# Pairing a minibinder with the sheet edge of YcgJ

The starting design was an 86-residue minibinder aimed at YcgJ, a putative bacterial methyltransferase. It laid its first strand along a target strand, extending the sheet. All structures and binding outcomes here are predictions, with no measurements behind them.

Target: MSEDIASRDHEGRVIDFGRTAADYEHHRPGFPEGFFDRLVHDRWIAAGERALDLGTGTGTLALGFAARGLEVTGIDIAPELLDVARRAAAERGLSAHFLEARAEATGQDDADFDLVSAGQCWWWFDTDRTIAEAKRILASGGRLLICDFSYLPLPGNVASRTEDLILQHNPGWPKAGWRGVHPEQVQALDRGDFRHVESFSYVTPVAFTHAGWRGRIRTCNGVGSALSTDQVECFDAELAELLAHEFPGELCVPHRVFATSGIKA

Starting binder: SDLIYNFVVIFERDGGKKIAIIDLEGTNQKTGKTYKVTGIIANIDGKKEAEITINLTGDYDEDDLEEVLDFLADLMEEYYEVVLAQ

Backbone model:
């Protein structure tokens, strides 16, 4: 009856959200409260605005907007993540709507939103189609916001050592060097003829238990979506040993917020 | 690469010329103190190359300068599809 959603990234690789859904749901940190305060201060978002959050997942970005008084709809292809988002909204008393849809074809009306956002998910989308869809549903003067919140591998820190281990188990993994900046997102807005394209970035620490960090890392595209279940278990056991020997105690891992937005003419 | 930067970058177009206005704050890993980078990057008229004019102040060393230049080069190559002219 309902069609199974089989997603592919921009390189055609099959995306299997089911294998990492439990870890994704429980282990990835949401955007910090200070990020939303910064967006309000910089007037990138404002109470009363209508927002559509693309790839909303468990709703962490969408609910941060709702907490700041925006009227929010979140969309994702993964219904189990949307169920988590709905429960979180209800528990917080926040008014937000969550729908199953693709970023490239949202089913929303023309010019109906003041804000379209994508957090932690832009690389999953067909860039040109998503830009075109965002422009269609944005009102004139509306904003497309793309943002990411990711750990920083620094010399000697747990993130850097963890990435070394990922490369041992997955030598073909493009060492992302996601230094937490994404210039390709700026290019996407420029090619889409958005005006006033602006990026900002800052670094903030995130605390993890060993179990929490291991869970977070299993959601990485070099691990959970690239390795078999047996390979992930082997990797995870080695990561546990690495943490026990080299990083005893609770982890404090620097993360970068990177946000870019542009205005629809 | 050491990428501990707080930054704002504003991207403008002026008659087909692409301009990036840079305001970046980094942290010297040896001292824990900060430095600032301000400046402008713009493509060279009629070319795929970009010219960079930046000013660094505060607590930085040669490794920090190299990392900043690497970051700006990566940003400009992705955004402008050009190579920075020095």
């Amino acid at each position: 009856m309902s069609e199974d959603i089989a997603s592919r990234d921009h390189e055609g690789r099959v995306i299997d959200f089911g294998r990492t859904a439990a870890d994704y749901e429980h282990h990835r940190p949401g955007f910090p409260e200070g990020f939303f305060d910064r967006l309000v201060h910089d007037r990138w978002i404002a109470a009363g605005e209508r927002a559509l959050d693309l790839g909303t997942g468990t709703g962490t970005l969408a609910l941060g907007f709702a907490a700041r008084g925006l009227e929010v709809t979140g969309i994702d292809i993964a219904p189990e993540l949307l169920d988590v988002a709905r429960r979180a909204a209800a528990e917080r008393g926040l008014s937000a709507h969550f729908l199953e849809a693709r970023a490239e074809a949202t089913g929303q009306d023309d010019a109906d939103f003041d804000l379209v956002s994508a957090g932690q998910c832009w690389w999953w989308f067909d860039t040109d189609r998503t830009i075109a869809e965002a422009k269609r549903i944005l009102a004139s003067g509306g904003r497309l916001l793309i943002c990411d919140f990711s750990y920083l591998p620094l010399p000697g820190n747990v993130a850097s050592r963890t990435e070394d281990l990922i490369l041992q188990h997955n030598p073909g993994w493009p060492k992302a060097g996601w230094r937490g900046v994404h210039p390709e997102q700026v290019q996407a807005l420029d090619r889409g003829d958005f005006r006033h394209v602006e990026s900002f970035s800052y670094v903030t620490p995130v605390a993890f238990t060993h179990a929490g960090w291991r869970g977070r890392i299993r959601t990485c595209n070099g691990v959970g979506s690239a390795l078999s279940t047996d390979q992930v278990e082997c990797f995870d056991a080695e990561l546990a040993e690495l943490l026990a020997h080299e990083f005893p105690g609770e982890l404090c891992v620097p993360h970068r917020v990177f946000a870019t937005s542009g205005i629809k003419a | 690469s050491d990428l501990i930067y707080n930054f704002v970058v504003i991207f403008e177009r002026d008659g087909g010329k692409k301009i990036a206005i840079i305001d970046l704050e980094g942290t010297n890993q040896k001292t824990g103190k900060t430095y600032k980078v301000t400046g402008i990057i713009a493509n060279i008229d009629g070319k795929k190359e970009a010219e960079i004019t930046i000013n660094l102040t505060g607590d930085y060393d040669e490794d920090d300068l190299e990392e900043v230049l690497d970051f700006l080069a990566d940003l400009m190559e992705e955004y402008y599809e050009v190579v920075l002219a020095q």

The binder's F7, V9 and F11 made backbone hydrogen bonds with target S201, S199 and V197, respectively. Binder R13 and K18 formed salt bridges with target D190, and the binder's helix rested against target P183, V186 and Q187. Each step altered the template, meaning the best design so far.

## 1. F7V and E78K

Binder F7 packed against target V181, F200, S201 and F258, while binder E78 touched target P183 and Q187. With both substituted, predicted affinity decreased, and no reliable pose emerged. Valine may have underfilled the aromatic ring's site, but the charge reversal could also have been responsible.

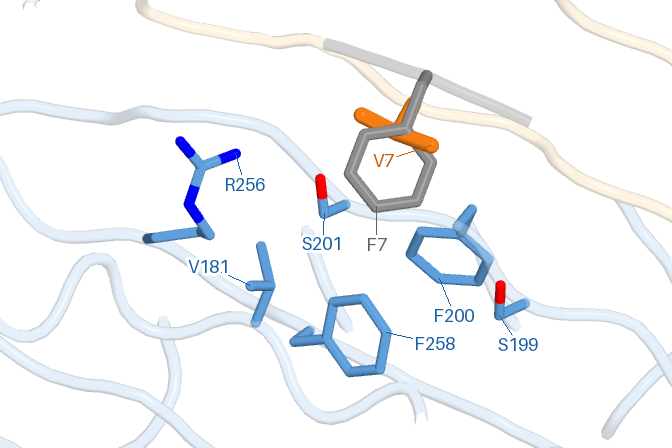
F7V near target V181, F200, S201 and F258, with the old side chain gray, the new one orange and target residues blue. Throughout, dashed lines are the polar contacts of just the one model drawn; the text goes by what most predictions agree on, which may be fewer bonds.

## 2. G16N and E78D

Binder G16 sat in a loop without steady target contact, and E78 again started against target P183 and Q187. In modelled binding, the pair was a large improvement and became the template. Neither new residue held a steady contact, so the interface offered no clear explanation, and neither substitution could be credited alone.

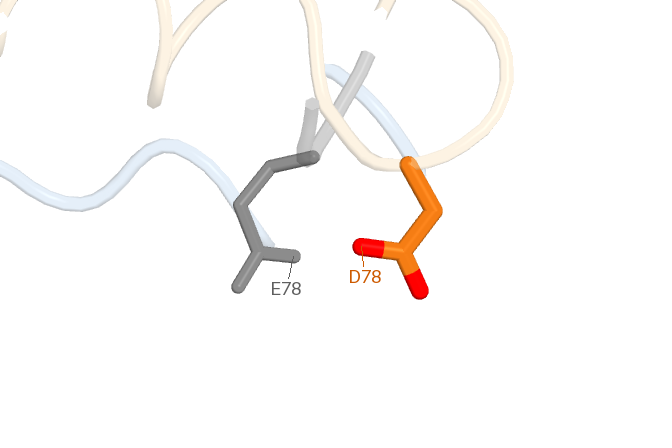
E78D, with no target residue close enough to draw.

## 3. Y5N

Binder Y5 packed against target R256 and hydrogen-bonded to it through the backbone. For predicted binding, Y5N was strongly detrimental, leaving no dependable pose. Asparagine offers less packing surface and is less suited to strands, so it may have unsettled this end of the pairing.

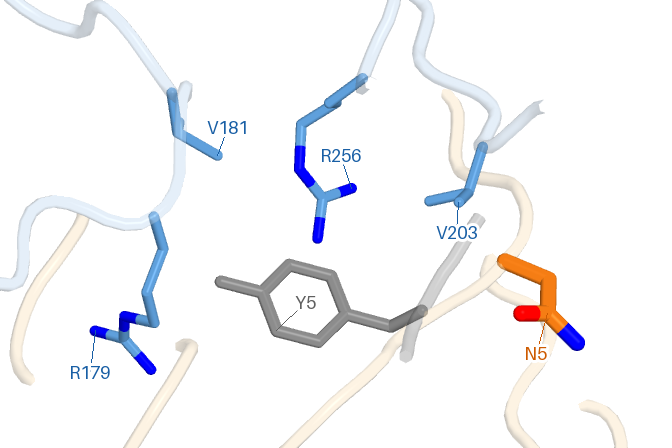
Y5N beside target R179, V181, V203 and R256.

## 4. F7W

The ring of binder F7 lay against target V181, S201 and F258. The computed effect of F7W on binding was very unfavorable, and the binder could not be placed with confidence. Tryptophan's double ring was probably too bulky for the space.

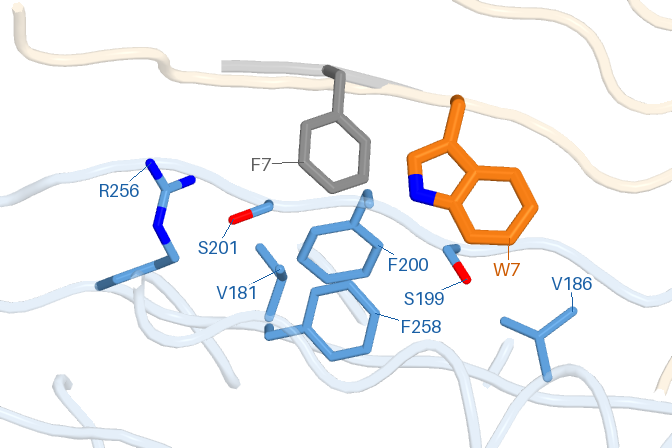
F7W among target V181, S201, R256 and F258.

## 5. F71A

F71, on the binder's helix, packed against target V181. With F71A, predicted association was strongly favored, and this variant became the template.

Alanine made no steady contact, but binder L75 now reached target V181, F11 gained packing on target D190, and R13 formed a salt bridge with target D193. Binder D2 lost touch with target P155. Removing the ring may have let the helix and strand settle more comfortably.

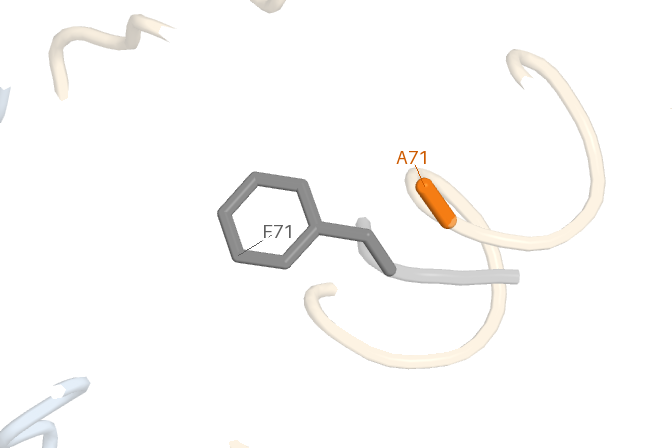
F71A, with no target residue within drawing range.

## 6. S1W

Binder S1 only grazed target P155. The S1W variant was predicted to lose much of its affinity, and no convincing pose remained. So faint an original contact did little to explain a loss this large.

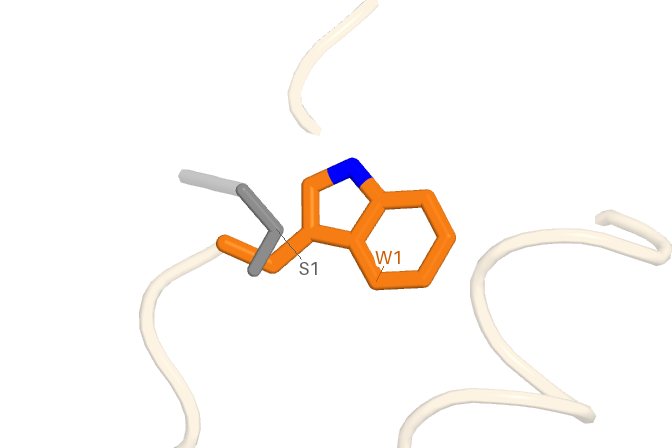
S1W, with no target residue near enough to show.

## 7. I4G and K18V

Binder I4 packed on target V203, and binder K18 formed a salt bridge with target D190. With both replaced, predicted affinity fell sharply.

The pose shifted, glycine merely brushed target V203 and R256, and valine made no steady contact. The F11, R13 and L75 contacts gained in step 5 also disappeared. Losing hydrophobic packing at one end and a charge pair at the other could each have contributed.

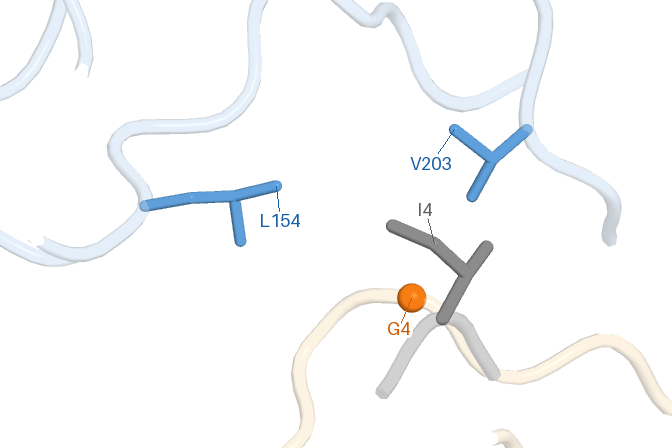
I4G next to target L154 and V203.

## 8. V8I

Binder V8 packed against target E198. In computed binding, V8I was a big step backward.

Isoleucine still touched E198, and binder L75 reached target P183. However, binder Y79 left P183, F11 left target D190, and R13 lost its bridge to target D193. The extra carbon may have nudged the binder out of its preferred seat.

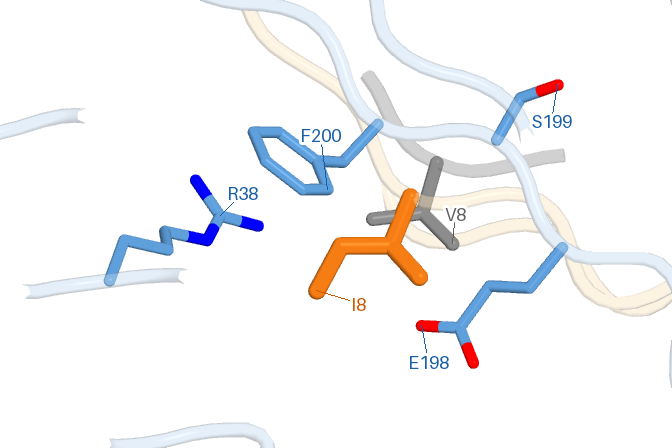
V8I near target R38, E198, S199 and F200.

## 9. F11A and K18Y

Binder F11 packed on target V186, D190 and V197, while binder K18 paired with D190. Together, the substitutions were highly detrimental to predicted binding and gave no reliable pose. They removed a ring and a positive charge from the same patch, and either loss might have been decisive.

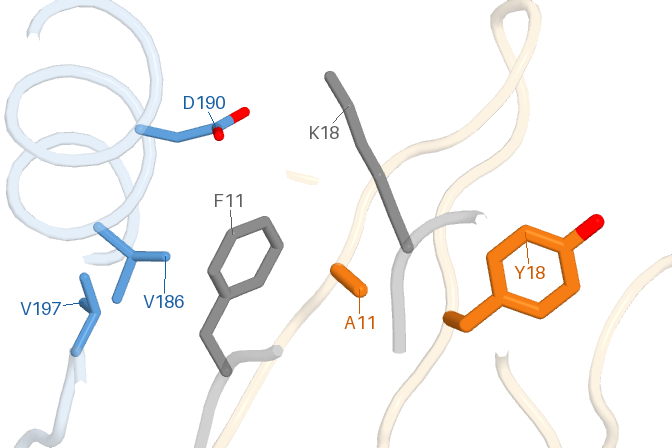
F11A and K18Y around target V186, D190 and V197.

## 10. K33L

K33, on the binder's third strand, had no steady target contact. The predicted effect of K33L was essentially null, and the template was kept.

Leucine also stayed clear of the target. On the binder's helix, V82 and V83 gained contacts while L75, D78 and Y79 lost some, suggesting that the helix could rest in several comparable ways.

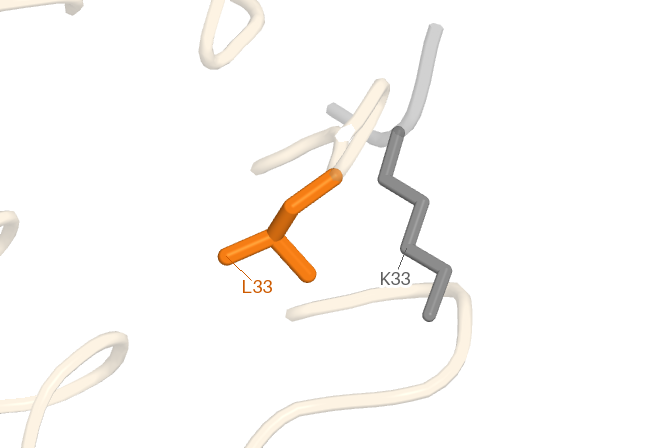
K33L, with no target residue close enough to appear.

## 11. V9I

Binder V9 made a backbone hydrogen bond with target S199. With V9I, modelled association was disfavored relative to the template.

That bond survived, but binder R13 lost its bridge to target D193, and binder A85 left target Q187. The larger side chain added no contact and may have disturbed the fit nearby.

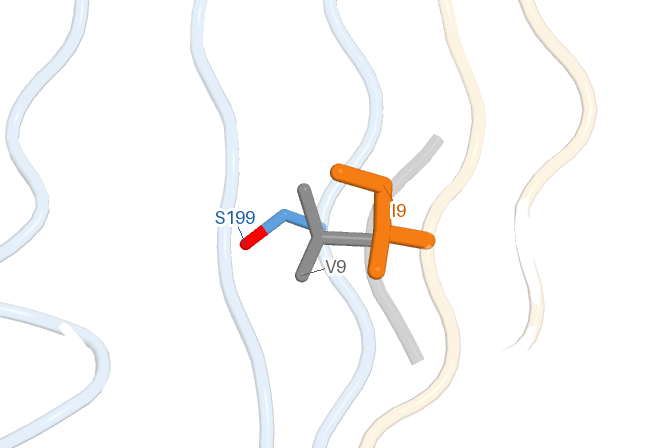
V9I opposite target S199.

## 12. N6W

Binder N6 packed on target Y202 and hydrogen-bonded to the backbone of target V203. The N6W variant was expected to lose substantial affinity, and it yielded no trustworthy pose. Tryptophan probably could not reproduce that hydrogen bond in the space asparagine had occupied.

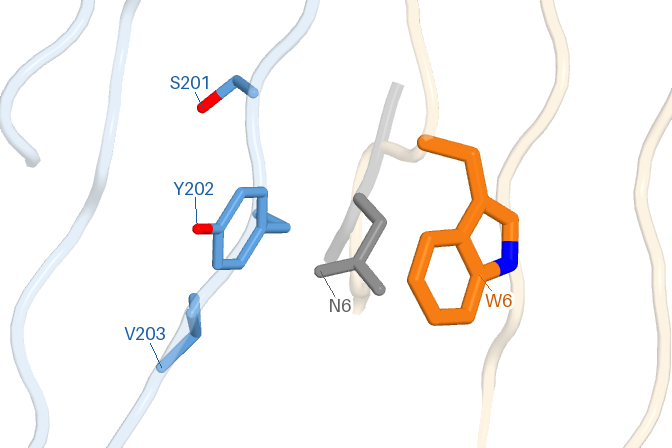
N6W alongside target S201, Y202 and V203.

## 13. F11M

Binder F11 covered target V186, D190 and V197. With F11M, predicted affinity dropped steeply, and no pose was well supported. Methionine is also hydrophobic, so the site seemed to need the flat, rigid surface of a ring.

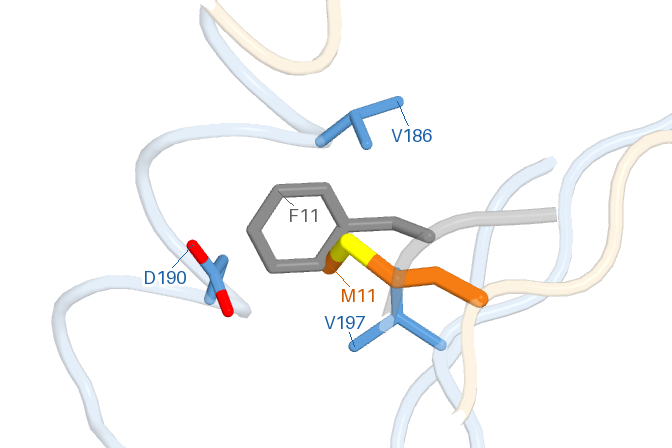
F11M by target V186, D190 and V197.

## 14. F7Y

Binder F7 sat against target V181, S201 and F258. In predicted binding, F7Y was neither a clear gain nor a loss, so the template stayed.

Tyrosine kept that packing and the backbone bond to S201, although binder D78 and A85 lost their contacts. Together with the valine and tryptophan variants, this suggested a site sized for one six-membered ring.

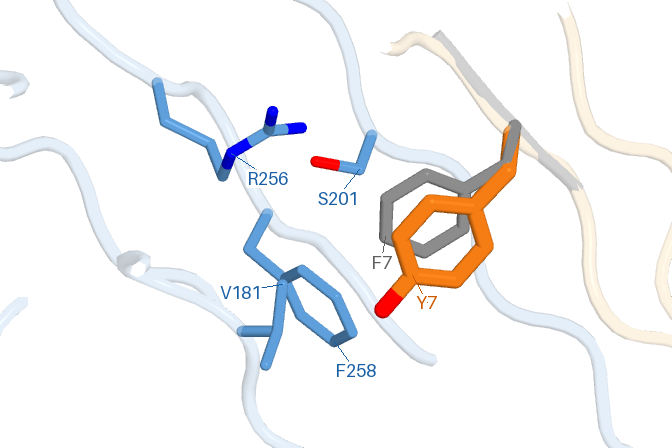
F7Y among target V181, S201, R256 and F258.

## 15. V8F and L75F

Binder V8 touched target E198, and binder L75 touched target V181. For modelled binding, the two phenylalanines were strongly detrimental.

Both broadened their contacts, F8 adding target F200 and F75 adding target P183 and F258, and binder E81 hydrogen-bonded to target Q187. Yet binder I10, F11 and R13 lost contacts with target E198, D190 and D193, respectively. One or both rings may have pried that end of the strand away.

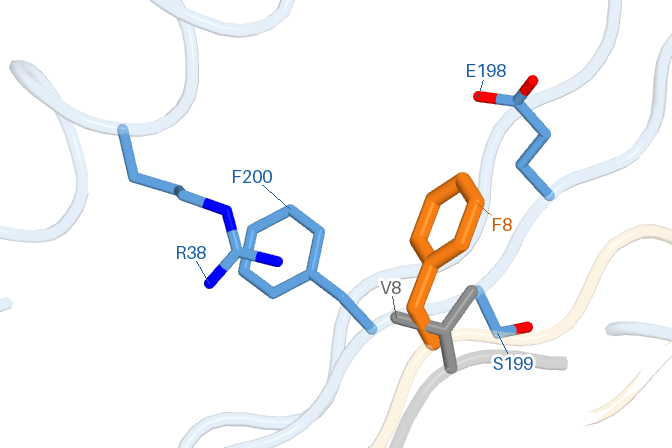
V8F near target R38, E198, S199 and F200.

## 16. F11Y

Binder F11 packed on target V186, D190 and V197, with a backbone bond to V197. The predicted effect of F11Y was favorable, and it became the template.

Tyrosine kept those contacts and added a hydrogen bond to D190. The binder's helix also traded contacts, with V82 reaching target E184 and Q187 and V83 reaching target V186 as L75 and D78 let go. The likely advantage was a ring, which methionine and alanine lacked, tipped with a hydroxyl suited to the nearby carboxylate.

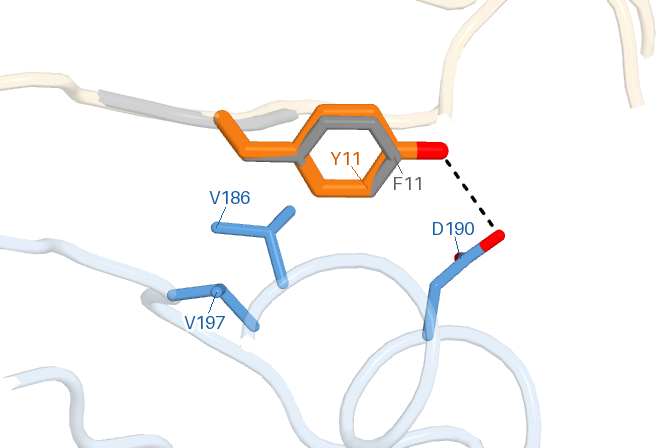
F11Y against target V186, D190 and V197.

## 17. V8T

Binder V8 rested on target E198. With V8T, predicted association was about on par with the template, which was retained.

Threonine packed on target F200 instead. Binder V9 and V82 gained packing, while I4 and I10 lost some. Since threonine resembles valine in shape and both larger residues had appeared in poorer designs, size probably mattered more than polarity here.

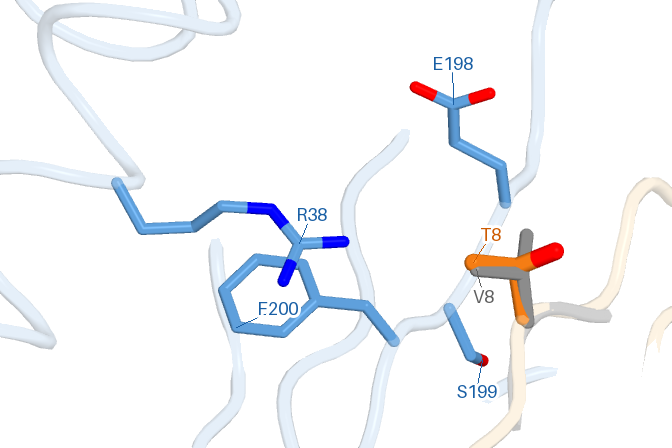
V8T near target R38, E198, S199 and F200.

## What YcgJ wants from a binder

The best design came from step 16 and carried F11Y, G16N, F71A and E78D. It was predicted to bind far better than the start, with a confidently modelled interface.

Final binder: SDLIYNFVVIYERDGNKKIAIIDLEGTNQKTGKTYKVTGIIANIDGKKEAEITINLTGDYDEDDLEEVLDALADLMEDYYEVVLAQ

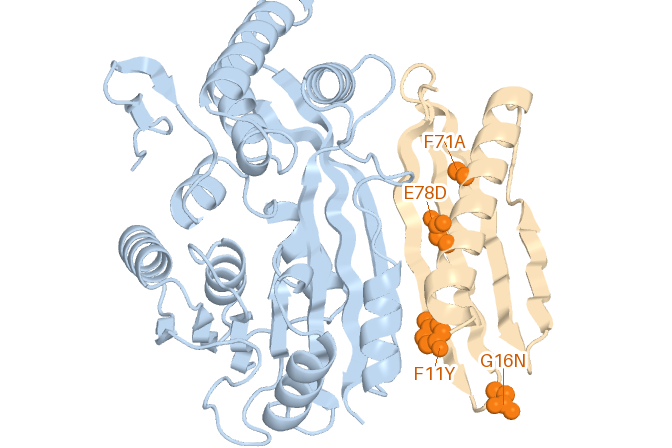
The final complex, with the target pale blue, the binder pale orange and side chains that differ from the start as orange spheres.

The predictions favored a binder strand paired with target V197 through V203 and anchored by two rings. Binder position 7 suited phenylalanine or tyrosine against target V181 and F258. Position 11 did best with tyrosine, which packed on target V186 and V197 while hydrogen-bonding to D190.

Around those anchors, the models favored keeping the binder's Y5 by target W178 and R256, N6 at the target V203 backbone, valine or threonine at position 8, and valine at 9. Binder I4 supplied hydrophobic packing, while R13 and K18 met the target's acidic D190/D193 patch, though none of these three was changed alone. On the binder's helix, alanine was preferred to phenylalanine at 71, with Y79, V82 and V83 covering the target helix around P183 and V186.

The changes to avoid, by these predictions, were tryptophan at binder positions 1, 6 or 7, extra bulk at 8 or 9, and removal of the ring at 5 or 11.